The starting design was a nanobody modelled against a TetR family transcriptional regulator from Streptosporangiaceae.

Target sequence: MVEDHDPLAWLGALLMTAYEVLGKLMGRLPVPISLPIPEGPDGPDAVEAITRARAALRDQPMDDITRSMIDRMCLEWLTVLDLGAMVRLAGAEEWRLEAMSYGINRCFALAEVVGPRLEE

Starting nanobody: QVQLQESGGGLVQAGGSLRLSCAASGNTSNINFMGWYRQAPGKEREFVAAIGNKGFAAYADSVKGRFTISRDNAKNTVYLQMNSLKPEDTAVYYCASGIPPYWGQGTQVTVSS

Folding the sequences together gives this model.
Amino acid sequence: MVEDHDPLAWLGALLMTAYEVLGKLMGRLPVPISLPIPEGPDGPDAVEAITRARAALRDQPMDDITRSMIDRMCLEWLTVLDLGAMVRLAGAEEWRLEAMSYGINRCFALAEVVGPRLEE
Amino acid sequence: QVQLQESGGGLVQAGGSLRLSCAASGNTSNINFMGWYRQAPGKEREFVAAIGNKGFAAYADSVKGRFTISRDNAKNTVYLQMNSLKPEDTAVYYCASGIPPYWGQGTQVTVSS
């Protein structure tokens, strides 16, 4: 049965790809922001890292639109993480998994737009 | 419903390469993610690689650097280029689409030492 596999495995992997992409974009800001890479589920606190990065993002000497897109990526990422936590606690309801997939896809869509805007 | 057709499996020597293909047909308008799982005899099905419709990909640690997933959105087709194959890569490879996933029938990959 298709439900005897772990759908969170590939969603979790894609969410980590989105985190790595966000970190690359943060490193290309006018004042680079370091986003530490978690080493699996027990690695550095990604929520704390993104929260600190968002605070530093507000002071960047850059246009408001691009800053807002990066901030939106941060919020989308955190929202997907919370949905994943709820899947673990309350069960893998289909709408939660779908919402996670759309949120990850929005992170990727934002990255595709932001990347060119950060080119020098 | 979505129908998935895998191809490209076969027998290959260790160190060799294979390219798997998976074509999606039917109601394909909302496929955000496609990917590959594999299952060796007596083992649980495991994640191999996944790719979104914007081209961003994720890989299991065991295949990073050796496998590359890619996607042709116009053809609704996903590819898995498998290089530097090892005997432990021997498995049935299943294409998966969406969440919850629709599954293909699987294609056998056998890597001989």

Residues are numbered sequentially along each chain, without an antibody scheme. All structures were computed, and computation rather than experiment decided whether a change strengthened, weakened or maintained binding.

The nanobody lay across a largely helical surface. Its Tyr37, Phe47, Ala50, Ala96 and Ile99 gathered around the target's Trp10. Phe33 in CDR1 reached the target's Leu14 and Phe108, while CDR2 ran past Thr17 and Val21, with Lys54 forming a salt bridge to the target's Glu112. A script made swaps in the best design so far, the parent, and each mutant was compared with that parent.

## Mutant 1: F56Y

The binder's Phe56, in CDR2, rested against the target's Val21 and Phe108. F56Y added a hydroxyl to its ring. Predicted affinity was much lower, and the parent stayed. The mutant had no reliable placement on the target, leaving so large a response to one hydroxyl unexplained.

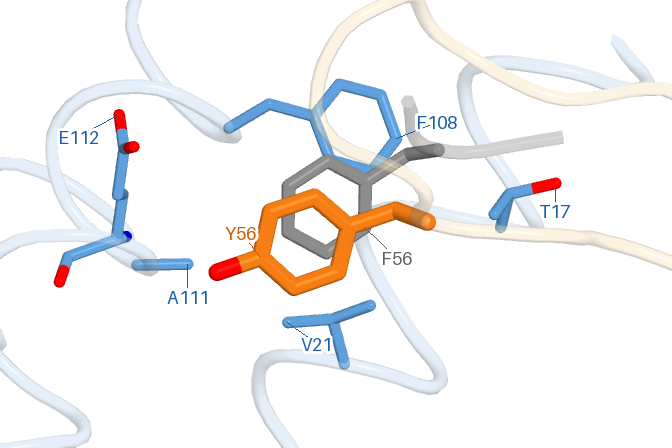
F56Y near target Val21, Phe108 and Glu112, with the old side chain gray, the new one orange and target residues blue. These views use one predicted model apiece and draw its polar contacts as dashes; only those that persist from model to model count as bonds in the text.

## Mutant 2: A58S/G98H

Ala58 in CDR2 met the target's Ala13 and Leu14, and Gly98 in CDR3 grazed its Trp10. A58S/G98H came out behind in the prediction and was dropped. Its position was uncertain. A hydroxyl may have suited the nonpolar patch poorly, or histidine may have crowded the tryptophan.

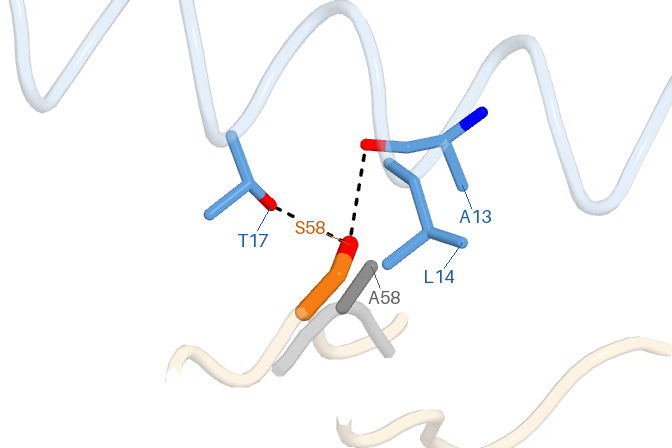
A58S beside target Ala13, Leu14 and Thr17.

## Mutant 3: A50G/P100L

Ala50 in CDR2 touched the target's Trp10 and Leu14, while Pro100 in CDR3 leaned on its Glu94. A50G/P100L was predicted to be strongly deleterious and was discarded. No dependable complex emerged. Losing the methyl could have left a gap, and losing the proline could have loosened the loop.

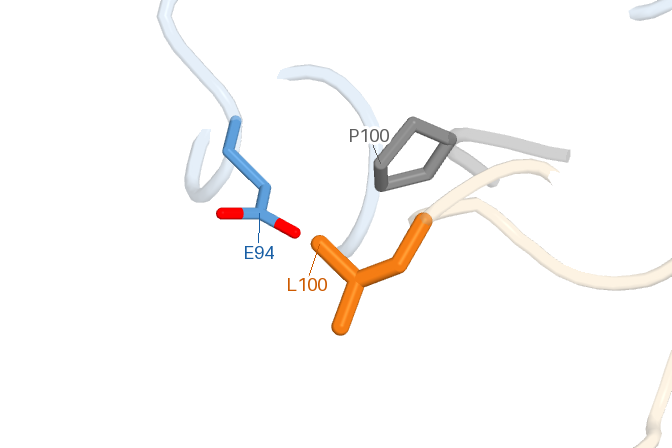
P100L overlaid on the parent's pose, near target Glu94.

## Mutant 4: F33W/A57V

The binder's Phe33 nestled among the target's Leu14, Ser101, Ile104, Asn105 and Phe108. Ala57 in CDR2 hydrogen-bonded through its backbone to the target's Thr17. F33W/A57V was expected to reduce affinity sharply, so the parent remained. The binding mode was unresolved. Tryptophan may have been too large for the site, though the branched valine could also have been responsible.

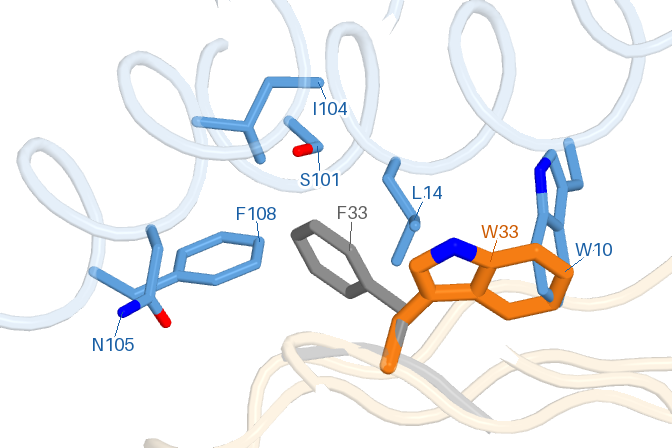
F33W overlaid on the parent's pose, among target Trp10, Leu14, Ile104 and Phe108.

## Mutant 5: F56Y/P100F

F56Y/P100F changed the binder's Phe56, against target Val21 and Phe108, together with Pro100, against target Glu94. The pair was predicted to be beneficial and became the parent.

Tyr56 kept the old ring's contacts and added a hydrogen bond to the target's Glu112, whose salt bridge with Lys54 disappeared. Phe100 touched the target's Leu97 as well as Glu94. The binder's Asn32 also gained contact with target Asn105, and Ile99 with target Glu98. Since F56Y alone had fared badly, the extra CDR3 contact perhaps settled a pose in which the hydroxyl had a partner.

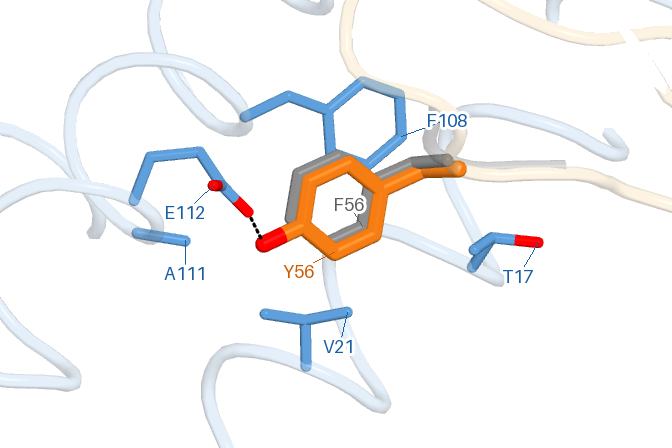
F56Y with target Val21, Phe108 and Glu112.

## Mutant 6: Y56S/A58H

The binder's Tyr56 now spanned the target's Val21, Phe108 and Glu112, and Ala58 still faced Ala13 and Leu14. Y56S/A58H fell far behind in the prediction and was set aside. It could not be placed with confidence. Serine probably lacked the ring's surface and reach, and histidine may have overfilled the alanine's space.

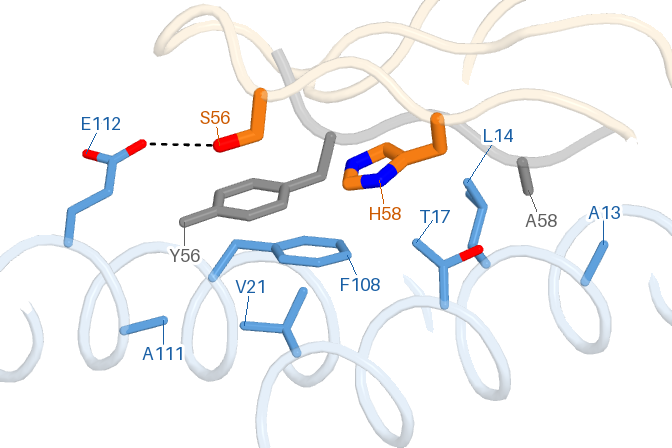
Y56S/A58H near target Ala13, Leu14, Val21, Phe108 and Glu112.

## Mutant 7: G35N/S97I

Gly35 in CDR1 and Ser97 in CDR3 each only brushed the target's Trp10. With G35N/S97I, predicted affinity was far lower, and the parent was retained. No trustworthy arrangement was found. Either larger side chain might have intruded on the tryptophan or disturbed the nanobody's fold.

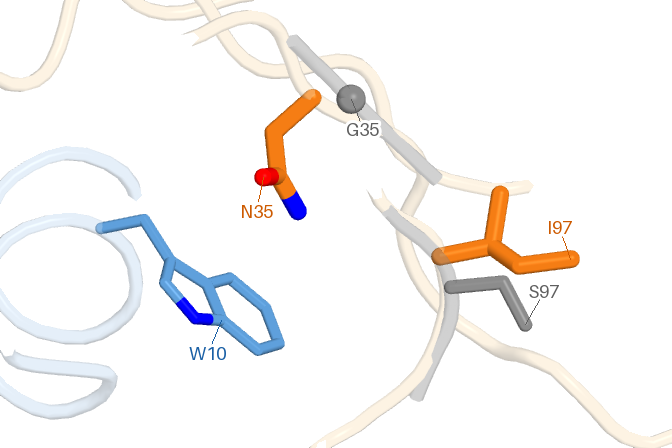
G35N/S97I around target Trp10.

## Mutant 8: F33G

F33G removed the binder's ring from among the target's Trp10, Leu14, Ser101, Ile104, Asn105 and Phe108. This swap was predicted to be severely damaging and went no further. The mutant lacked a well-defined pose, which suggested that the ring was an anchor tying the target's helical segments to the nanobody.

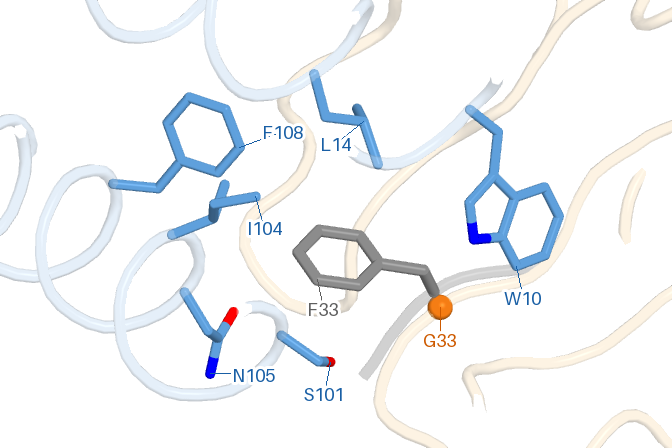
F33G overlaid on the parent's pose, with target Trp10, Leu14, Ile104 and Phe108.

## Mutant 9: G52H/P101N

Gly52 in CDR2 had no consistent contact with the target, and Pro101 in CDR3 lay against its His5. G52H/P101N was expected to enhance affinity and took over as parent.

His52 hydrogen-bonded to the target's Asn105 and met Phe108, whereas Asn101 only skimmed Glu94. The binder's Phe100 left Glu94 and gained target His5 and Pro7, and Phe47 reached target Ala9. The binder's Asn32 lost target Tyr102, and Phe33 lost target Ser101. Histidine, both flat and polar, plausibly suited its mixed surroundings, but the rearranged CDR3 could equally have supplied the gain.

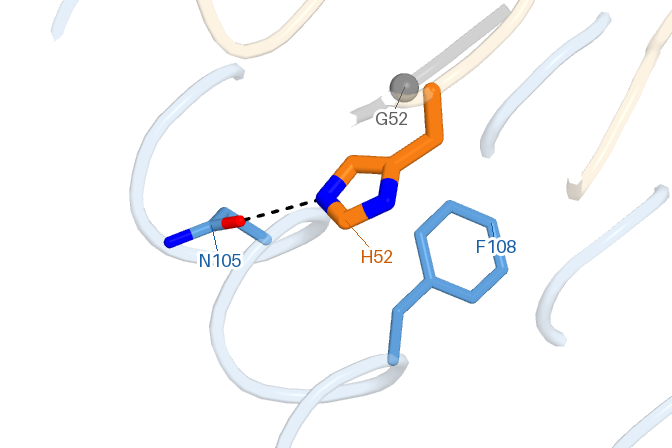
G52H beside target Asn105 and Phe108.

## Mutant 10: G35D

G35D put a carboxylate at the binder's Gly35, which lightly touched the target's Trp10. The mutant came out far behind in the prediction and was not kept. Its placement was again unreliable. Together with the asparagine mutant, this suggested little room for a polar side chain here, and burying a charge would have added to the cost.

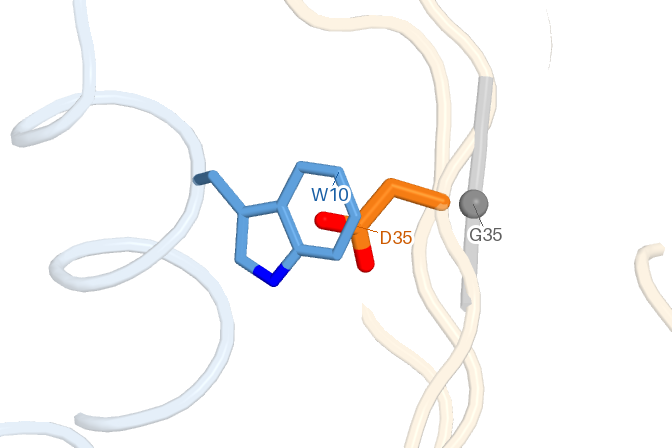
G35D overlaid on the parent's pose, next to target Trp10.

## Mutant 11: N101G

The binder's Asn101 made only glancing contact with the target's Glu94. N101G was predicted to be deleterious, and asparagine stayed. Gly101 had no lasting contact, and neighbouring Phe100 lost the target's His5, Pro7 and Trp10. Glycine's flexibility likely unsettled the loop, so a residue that hardly met the target could still matter.

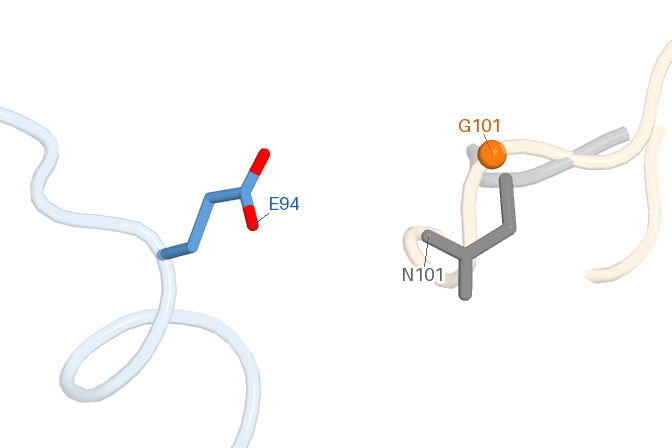
N101G near target Glu94.

## Mutant 12: Y56R

Y56R replaced the binder's tyrosine, which lay on the target's Val21 and Phe108 and hydrogen-bonded to Glu112. It was expected to reduce affinity greatly and was passed over. No convincing complex formed in the model. Arginine could in principle have paired with the glutamate, but it was probably a poor substitute for a ring on the hydrophobic patch.

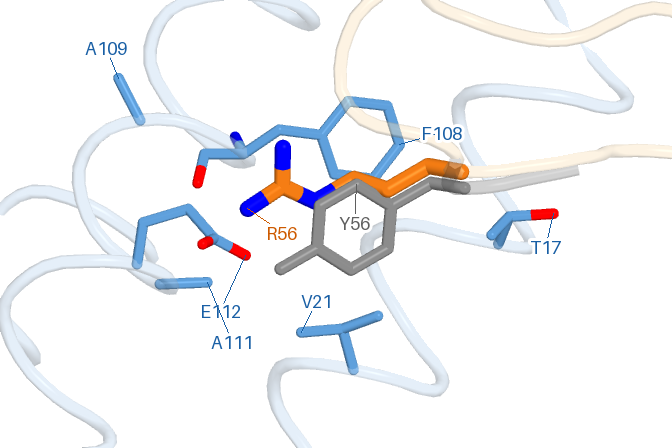
Y56R overlaid on the parent's pose, near target Val21, Phe108 and Glu112.

## Mutant 13: N32Y/A57T

Asn32 in CDR1 touched the target's Asn105, and Ala57 held its backbone hydrogen bond to target Thr17. Predicted affinity for N32Y/A57T was much lower, leaving the parent in place.

Tyr32 kept Asn105 and added the target's Tyr102, and Thr57 preserved the hydrogen bond. The binder's Phe33 regained target Ser101, while Phe47 lost target Ala9. These modest shifts did not explain the large drop.

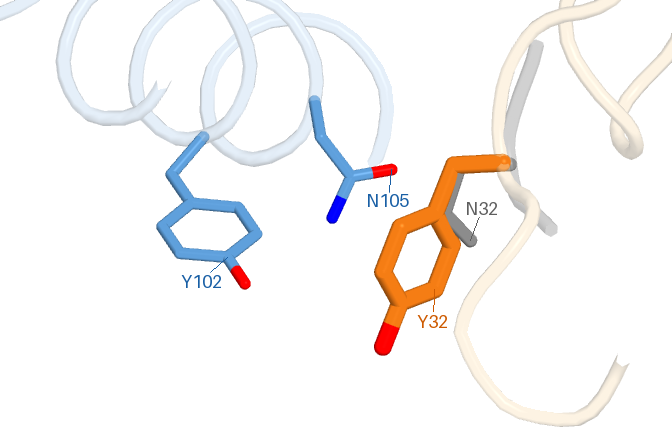
N32Y beside target Tyr102 and Asn105.

## Mutant 14: F100P

The binder's Phe100 sat against the target's His5, Pro7 and Trp10, and F100P restored the original proline. The swap was predicted to be highly advantageous, and this mutant became the parent.

Pro100 kept the same partners. The binder's Gly98 gained a backbone hydrogen bond to target Trp10, and Phe33 recovered target Ser101. Proline probably stiffened CDR3 in a shape that fitted the tryptophan. Phenylalanine had helped earlier, when this position faced Glu94, so the preference apparently depended on the swaps since made at 52 and 101.

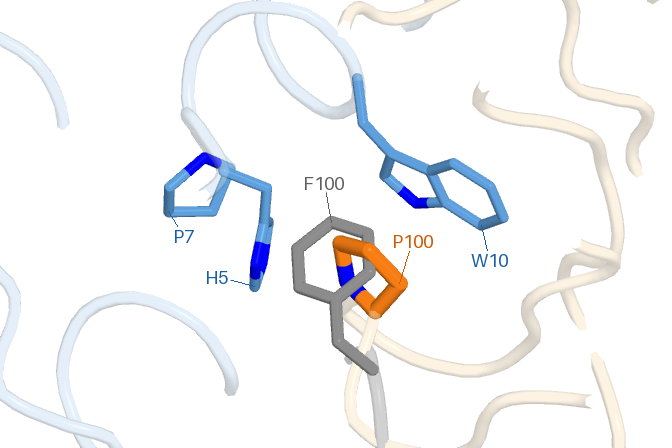
F100P with target His5, Pro7 and Trp10.

## Mutant 15: N32H/A58Q

The binder's Asn32 bordered the target's Asn105, and Ala58 sat on its Ala13 and Leu14. N32H/A58Q was predicted to be very damaging and was abandoned.

His32 added the target's Tyr102. Gln58 kept Ala13 and hydrogen-bonded to Thr17, but lost Leu14. Giving up a snug nonpolar contact may have cost more than the bond returned, although a ring at 32 had also appeared in an earlier unfavorable pair.

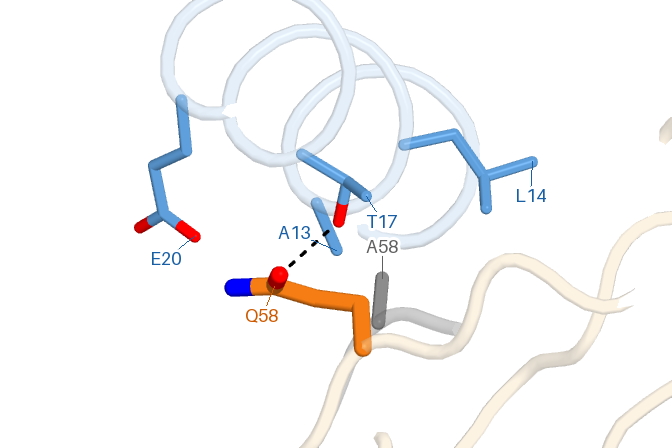
A58Q near target Ala13, Leu14, Thr17 and Glu20.

## Mutant 16: F33L/G98S

The binder's Phe33 filled its site between the target's Leu14 and Phe108, and Gly98 hydrogen-bonded through its backbone to Trp10. F33L/G98S ended far behind in the prediction, so both original residues stayed. Its pose was doubtful. Leucine may have underfilled the site, or serine may have distorted the backbone beside the tryptophan.

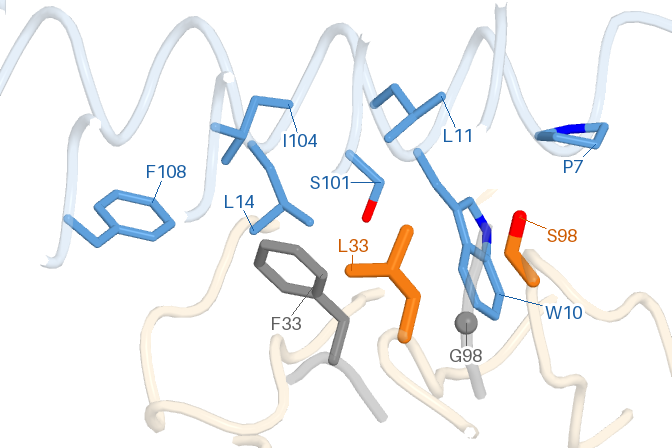
F33L/G98S among target Trp10, Leu14, Ile104 and Phe108.

## Mutant 17: I99T

Ile99 in CDR3 lay along the target's Leu97 and Glu98. I99T was predicted to be neutral, and the parent was kept. Thr99 held the same contacts, which suggested that a smaller, more polar branched side chain was enough on this partly charged surface.

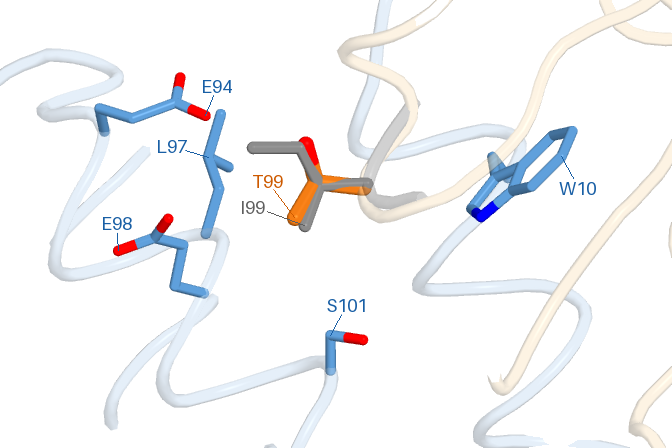
I99T near target Trp10, Leu97 and Glu98.

## The resulting design

The best design overall was mutant 14: QVQLQESGGGLVQAGGSLRLSCAASGNTSNINFMGWYRQAPGKEREFVAAIHNKGYAAYADSVKGRFTISRDNAKNTVYLQMNSLKPEDTAVYYCASGIPNYWGQGTQVTVSS

It differed from the start by G52H/F56Y/P101N, with position 100 back at proline. It came out far ahead of the start in the prediction, with a confidently modelled interface.

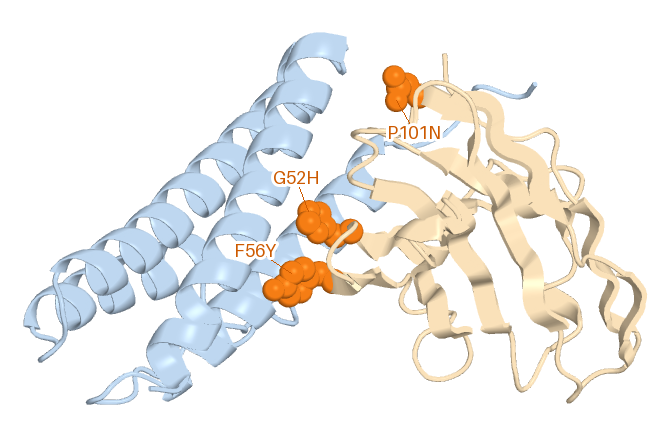
The whole final complex, with the target pale blue, the binder pale orange and the side chains that differ from the start as orange spheres.

On this target, the predictions favored a close fit around Trp10. The binder provided it with aromatic Tyr37 and Phe47, small Ala50 and Ala96, and glycines at 35 and 98, the latter offering a backbone hydrogen bond. Rigid Pro100 covered the target's His5, Pro7 and Trp10, and Asn101 did better than glycine beside it. Position 99 accepted isoleucine or threonine.

Around the target's Phe108, the predictions favored rings: Phe33 as the apparent anchor, His52 bonding to target Asn105, and Tyr56 bonding to target Glu112. Tyrosine helped only in combination, and histidine was never tested alone. Alanines at 57 and 58 suited the helix bearing the target's Ala13, Leu14 and Thr17.

The changes to avoid, by these predictions, were removing the ring at 33 or 56, putting a polar side chain at 35, and loosening CDR3 with glycine at 101. Larger residues at 32, 57, 58 and 98 also fared poorly, though only paired swaps tested them. Added contacts alone did not ensure higher predicted affinity, and a swap's value could reverse once its neighbours changed.